A tryptophan on a short helical stretch is the landmark of this site, with several phenylalanines, asparagines and glutamates nearby. The target is a lecithin retinol acyltransferase family protein from Gammaproteobacteria, or possibly one domain of it, and the partner is a 68-residue minibinder. All the complexes here are models, so both structures and binding outcomes are computed, not measured.

Target: MIGIIPHLNEFKKRRVKPVIGSVVYCDLISNFASHSGIYIGNNQIVHLNGRGQIEMVSPEKFITGTTAYSINVSCRGKKAVGSRTVANRAKKKLNTSREYNLFFDNCHQFVAGCLTSDFDNNANNFLWILEMTTEEKLGSDNWRLWEV

Starting binder: MTPEEFQRLDEAVRRAAREARRELRAAGSPDARVVVDIDVDGKRYVYEFSPGRASRTSLIARFIRVVV

Structure prediction before any mutation:
């Protein structure tokens, strides 16, 4: 029991709720692929779905069909970070679709476009590059869990 | 692209980024750029890395092209 008590304490400290313009992500396929979006408030996430459509979904629908149990939120220290400018860029793309000029659709490229205004940089196909872009644009330094 | 191919590319780009970070640090200029050719599964991927502004270790990555 001794080793479990510190572990439970760390779980409780890792929880946050997103703010408007936070970057969020979850595992799409464990250890291989992830899925990302922009929190826009009112319990709604804007993301590029698997059909190439930019849509607004609840956090429950955001993780539907994935291996995820929770959602990671961009944070600085213990607090979620976001940007209204980023949220506004995401909202302006609602109900549009994307054609990729690379090998496959990628939700991270959409999110990085919201962060940077450059929606065509295919380097953002990788989660760790999206994390660096989030650090650059939001000042984040870690990710914490949002239970949905 | 298969999940295995994507994972191999991800690993290769991560290695290139670590090496690029060392080179950019040695250059010491915010205008420095490192362009890397990454050969994975018979394709050549070209990435550019530059210093980020968020921290001393931050990095900006740009995908340039893939040559098949």
């Amino acid at each position: 029991m001794i080793g479990i008590i510190p572990h439970l304490n760390e779980f409780k400290k890792r929880r946050v709720k997103p703010v408007i313009g936070s970057v969020v992500y979850c595992d799409l396929i464990s250890n291989f692929a992830s899925h990302s979006g922009i929190y826009i408030g009112n319990n709604q996430i804007v993301h590029l779905n698997g059909r190439g459509q930019i849509e607004m979904v609840s956090p429950e629908k955001f993780i539907t069909g994935t291996t995820a149990y929770s959602i990671n939120v961009s944070c600085r220290g213990k607090k979620a970070v976001g940007s209204r400018t980023v949220a506004n860029r995401a909202k302006k793309k609602l109900n549009t679709s994307r054609e990729y000029n690379l090998f496959f659709d990628n939700c991270h490229q959409f999110v990085a476009g919201c962060l940077t205004s450059d929606f065509d940089n295919n380097a953002n196909n990788f989660l760790w590059i999206l994390e660096m872009t989030t650090e650059e644009k939001l000042g984040s330094d870690n990710w914490r869990l949002w239970e949905v | 692209m298969t999940p295995e191919e994507f994972q191999r590319l991800d690993e290769a780009v991560r290695r290139a980024a670590r090496e690029a970070r060392r080179e950019l640090r040695a250059a010491g200029s915010p205008d420095a750029r490192v362009v890397v050719d990454i050969d994975v599964d018979g394709k050549r991927y070209v990435y550019e890395f530059s210093p980020g502004r968020a921290s001393r270790t931050s990095l900006i990555a740009r995908f340039i092209r893939v040559v098949v």

The binder's first helix lies against the target's Phe126 and Trp128. Its second and third strands meet the target's Phe103 and the stretch from Asn121 to Met132, while the loop between them reaches the target's Glu135 and Glu136. Each step modifies the parent, meaning the best design so far, and is compared with it.

The first step, D10W with G52Y, is predicted to lower affinity sharply. Binder Asp10, in the helix, touches target Phe126 and hydrogen-bonds to Trp128, while binder Gly52, in the loop, only grazes Glu136. The variant has no reliable pose, so crowding by either new ring is just a possibility.

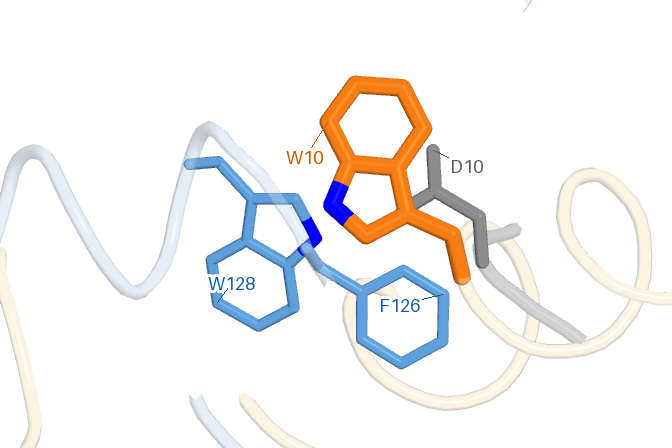
D10W laid onto the parent's pose near target Phe126 and Trp128, with the old side chain gray, the new one orange and target residues blue. These views use one predicted model apiece and draw its polar contacts as dashes; a bond that most other predictions lack is treated as absent in the text.

With R14G and A54V, predicted binding deteriorates badly. Binder Arg14 rests on target Trp128, and binder Ala54 sits against Glu135 and Glu136, bonding to the latter through the backbone. No dependable complex emerges. Glycine strips away a side chain and tends to weaken helices, while valine may crowd the loop; either could be responsible.

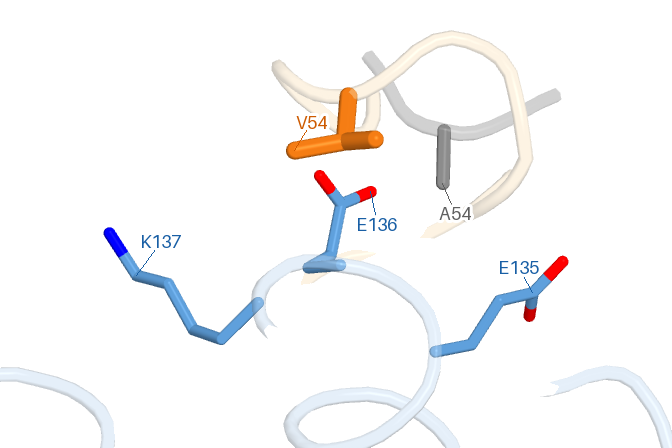
A54V laid onto the parent's pose beside target Glu135, Glu136 and Lys137.

V13M with R53K leaves the modeled hold tighter. In the binder's helix, Val13 reaches only target Trp128, whereas the longer, flexible Met13 spans both Phe126 and Trp128. Loop residue Lys53 keeps the backbone hydrogen bond that Arg53 makes to target Glu136. The extra aromatic contact is a plausible cause, though the replacements are not separated. Both carry forward.

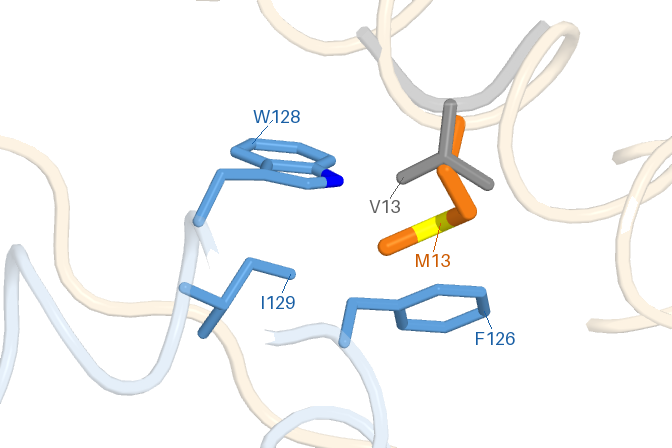
V13M beside target Phe126, Trp128 and Ile129.

F6M comes out as affinity-lowering in the prediction. The parent's Phe6, early in the helix, contacts target Asn125 and Phe126, but methionine keeps only Phe126. Binder Met13 also loses Phe126, and binder Ala61 and Phe63 lose their backbone bonds to Asn121. I infer that the broad ring helps seat the whole binder.

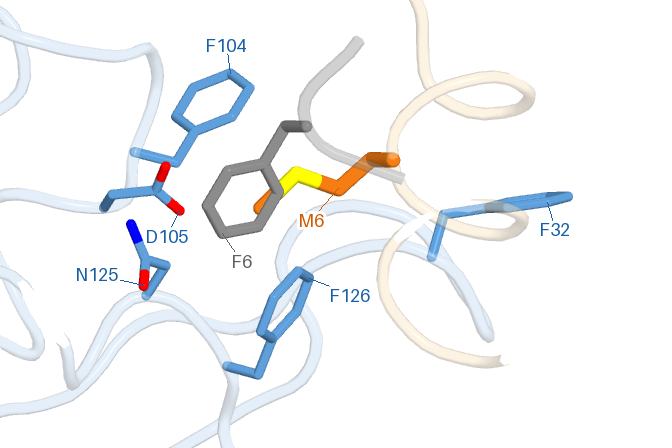
F6M among target Phe32, Phe104, Asn125 and Phe126.

For A61Y with R62S, computed binding falls steeply. On the binder's third strand, Ala61 touches target Ile129 and makes a backbone bond to Asn121, while Arg62 just brushes Asn121 and Ala123. The variant finds no convincing placement. Tyrosine may be too large here, or serine may weaken the strand.

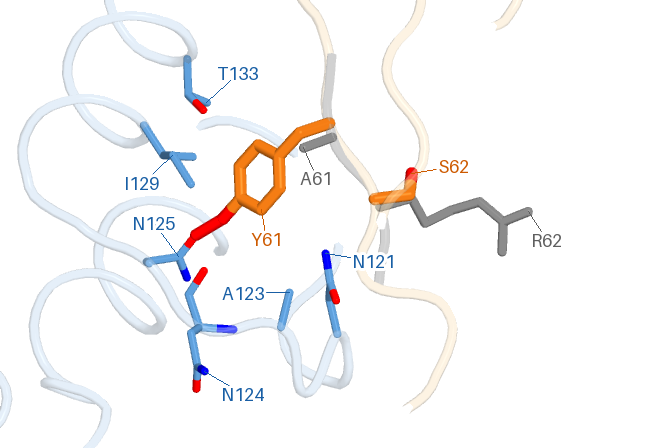
A61Y and R62S near target Asn121, Ala123 and Ile129.

D10S alone leaves the predicted grip far looser. Binder Asp10 contacts target Phe126 and hydrogen-bonds to Trp128, and with serine the pose becomes uncertain. A carboxylate is a good acceptor for a tryptophan's ring NH, and a shorter, neutral side chain is probably a poorer partner.

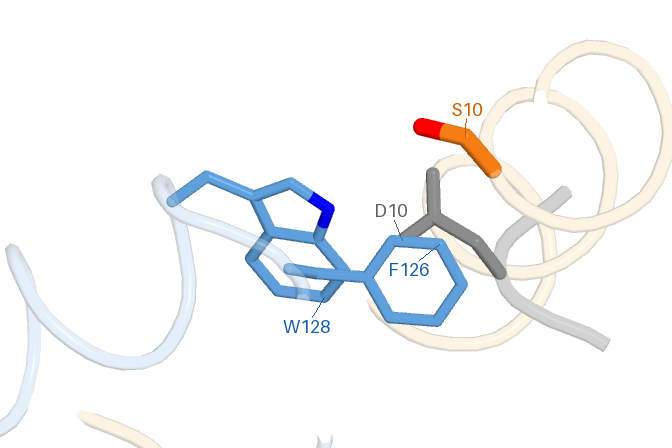
D10S beside target Phe126 and Trp128.

V66E is predicted to be strongly affinity-lowering. Neither residue at this third-strand position of the binder touches the target consistently, yet binder Ala61 loses its backbone bond to Asn121. Glutamate favors strands less than valine does, so the effect may run through the binder's fold.

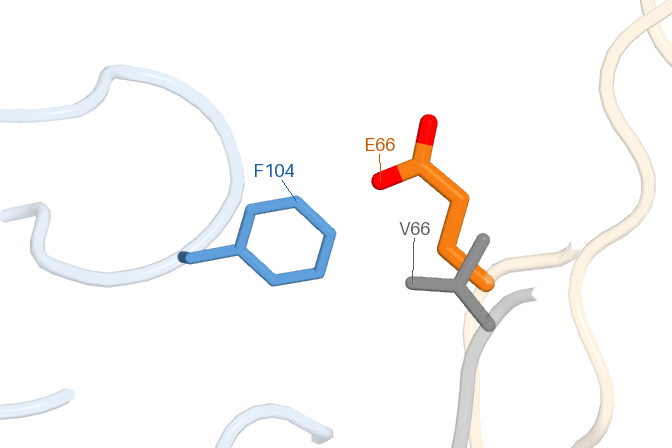
V66E with target Phe104.

With R14K and I38V, modeled binding improves. Binder Lys14 lies against target Trp128 as arginine does, and either offers a long, positively charged chain that suits an aromatic face. Binder position 38, in the first strand, has no lasting target contact before or after. The contacts don't explain the gain, and both replacements join the parent.

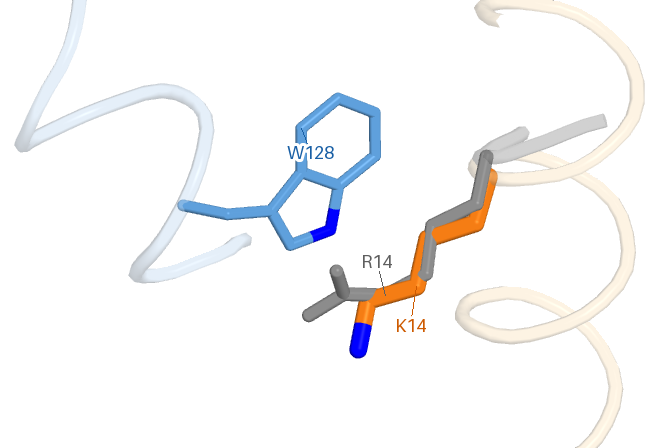
R14K against target Trp128.

M13L with R21Y makes the computed hold much weaker. Binder Met13 bridges target Phe126 and Trp128, while binder Arg21, farther along the helix, hardly reaches Met132. Without a trustworthy pose, I can't tell whether branching at 13 or a ring at 21 matters more.

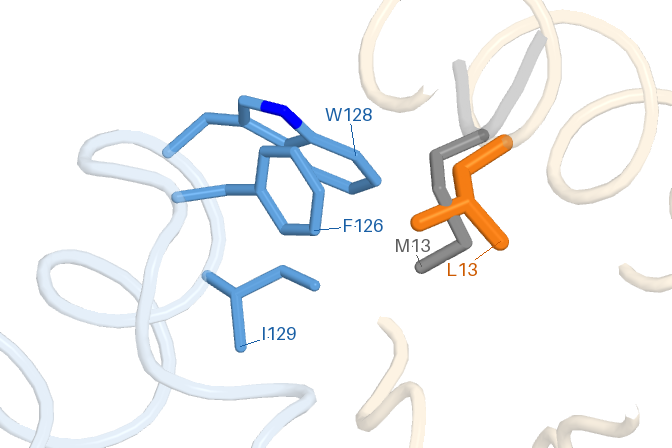
M13L laid onto the parent's pose near target Phe126, Trp128 and Ile129.

A17F with Y47K registers as a large loss of predicted affinity. Binder Ala17 sits against target Trp128, and binder Tyr47, on the second strand, covers Ala123. The model cannot place this variant with confidence. Phenylalanine could overfill the space beside the tryptophan, and lysine brings a charge to a nonpolar contact.

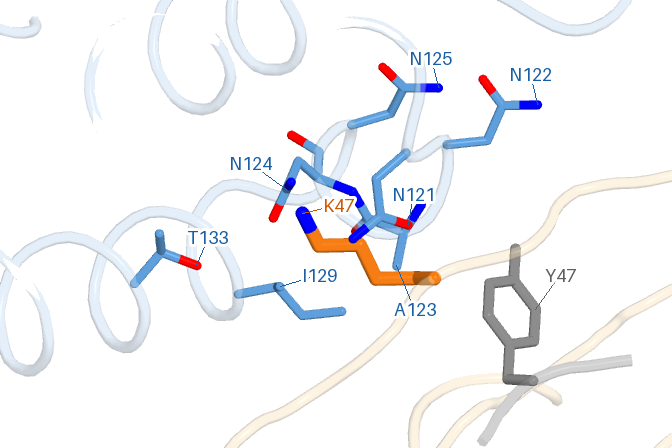
Y47K laid onto the parent's pose near target Asn121, Asn122 and Ala123.

For M13L with V36S, binding is predicted to worsen. Binder Leu13 still reaches target Phe126 and Trp128, so leucine can fit. Binder position 36, in the first strand, stays clear of the target, but binder Ser58 loses its hydrogen bond to Glu136. Serine at 36 may unsettle the sheet, although leucine could share the blame.

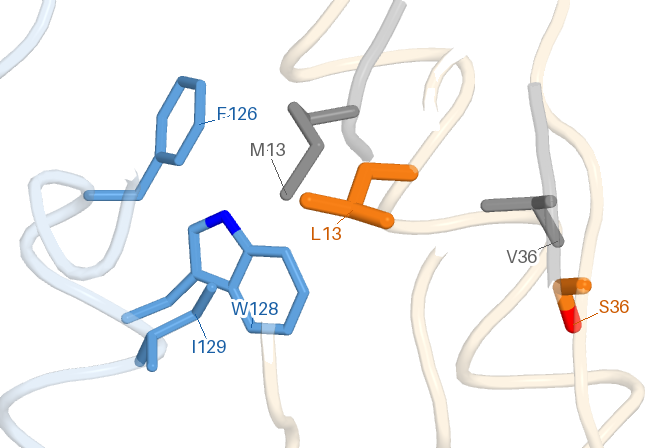
M13L and V36S, with target Phe126, Trp128 and Ile129.

R21W with F63N loosens the modeled hold greatly. Binder Arg21 only skims target Met132, but binder Phe63, on the third strand, lies against Asn122 and Ala123 and bonds through the backbone to Asn121. No reliable pose results. Losing that ring's broad surface is a reasonable suspect, as is the new bulk at 21.

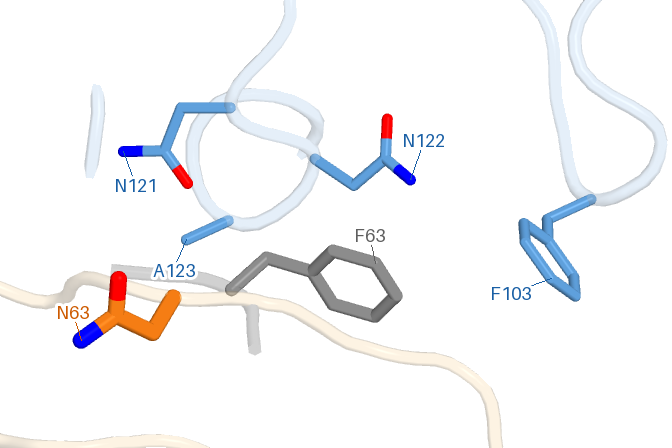
F63N laid onto the parent's pose near target Phe103, Asn121, Asn122 and Ala123.

Y45M with G52Y is computed to reduce affinity severely. Binder Tyr45, on the second strand, meets target Phe103, and binder Gly52 lies at the fringe of Glu136. The variant's placement is unresolved. Methionine gives up a ring-to-ring contact, and the loop may need glycine's flexibility. Both G52Y variants fare badly, but neither isolates it.

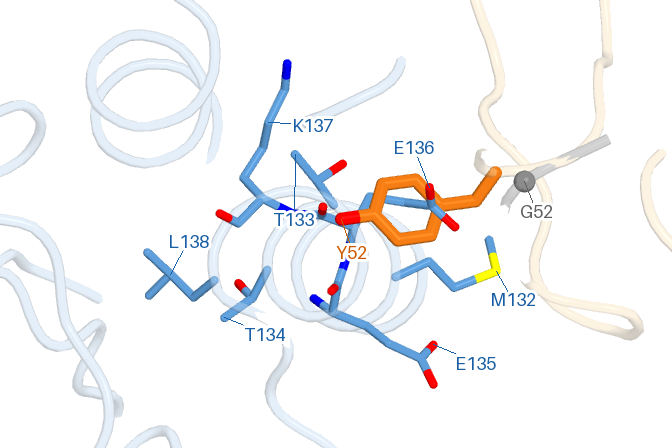
G52Y laid onto the parent's pose near target Glu135, Glu136 and Lys137.

With A61I, predicted binding gets stronger. Binder Ala61 rests only on target Ile129, whereas isoleucine reaches Ala123, Trp128, Ile129 and Met132 and keeps the backbone bond to Asn121. It appears to fill a hydrophobic hollow that alanine leaves partly empty and tyrosine may overfill, and its branched shape suits a strand. A61I carries forward.

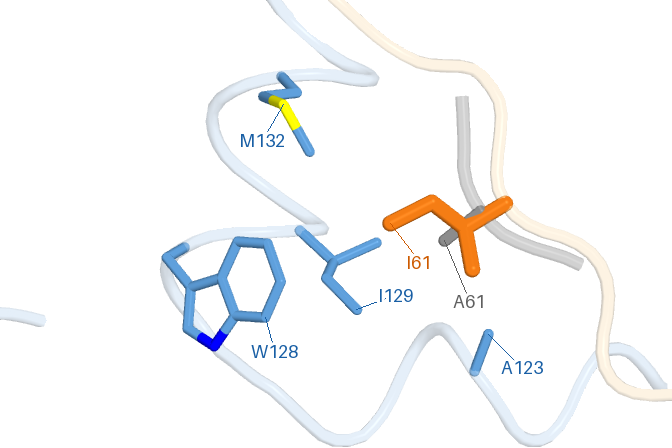
A61I among target Ala123, Trp128, Ile129 and Met132.

D10S with T57R leaves the expected grip much looser. Here binder Ser10 keeps both the Phe126 contact and the hydrogen bond to Trp128, while binder loop position 57 makes no steady contact either way. The contacts don't account for the drop, but it agrees with D10S alone: serine can apparently form the bond without matching aspartate.

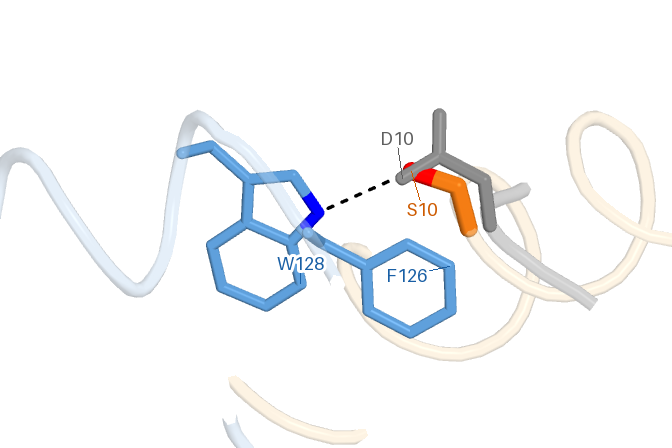
D10S next to target Phe126 and Trp128.

R22A is predicted to lower affinity. Neither arginine nor alanine at this position in the binder's helix stays in touch with the target, so direct contacts offer no explanation. An effect on the binder's own structure or overall charge is conceivable.

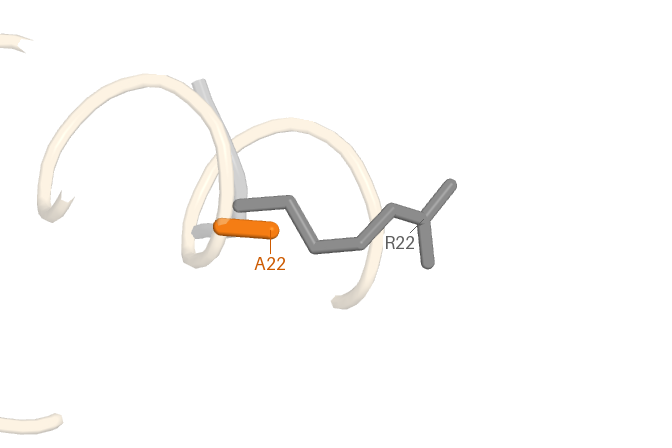
R22A, with no target residue close enough to be drawn.

For M13V with K53R, computed binding declines sharply. This restores two starting residues. Binder Val13 now touches both target Phe126 and Trp128, and binder Arg53 keeps the backbone bond to Glu136, but binder Ile61 loses its bond to Asn121. The Met13 and Lys53 pair is again favored, perhaps for how it seats the binder, since reaching Phe126 is not enough by itself.

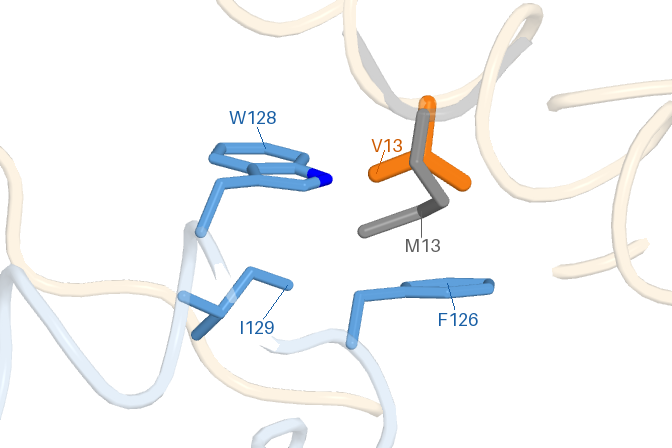
M13V beside target Phe126, Trp128 and Ile129.

The best design overall carries V13M, R14K, I38V, R53K and A61I. It is predicted to bind far better than the start, with a confidently modeled interface.

Final binder: MTPEEFQRLDEAMKRAAREARRELRAAGSPDARVVVDVDVDGKRYVYEFSPGKASRTSLIIRFIRVVV

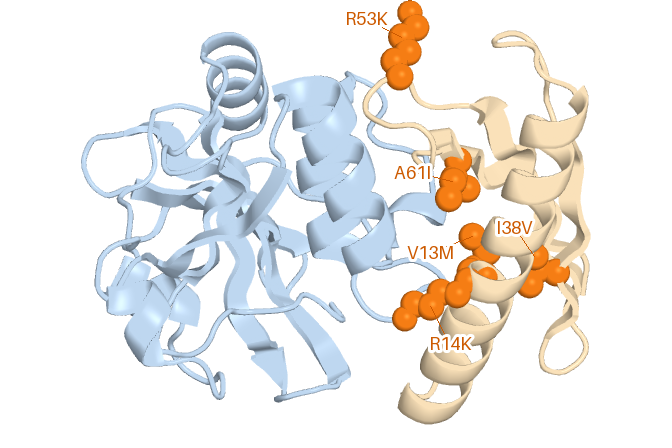
The final complex, with the target pale blue, the binder pale orange and side chains that differ from the start as orange spheres.

The predictions favor a binder that surrounds the target's Phe126 and Trp128. On the binder's helix, that means an aromatic ring at 6, aspartate at 10 for the hydrogen bond, methionine at 13, lysine at 14 and probably a small residue at 17. On the strands, isoleucine at 61 is the best-supported gain, filling the space among target Ala123, Trp128, Ile129 and Met132. Binder Tyr45, Tyr47 and Phe63 cover target Phe103 and Ala123 and look worth keeping, though each is changed only in a pair.

The favored design also retains backbone bonds from binder 61 and 63 to target Asn121, and bonds from binder Lys53, Ala54 and Ser58 to Glu136. The models argue against serine at binder position 10 and, less certainly, against new aromatic bulk at 10, 17, 21, 52 or 61. They also discourage treating positions off the interface as free, since V66E and R22A each weaken predicted binding without any steady target contact.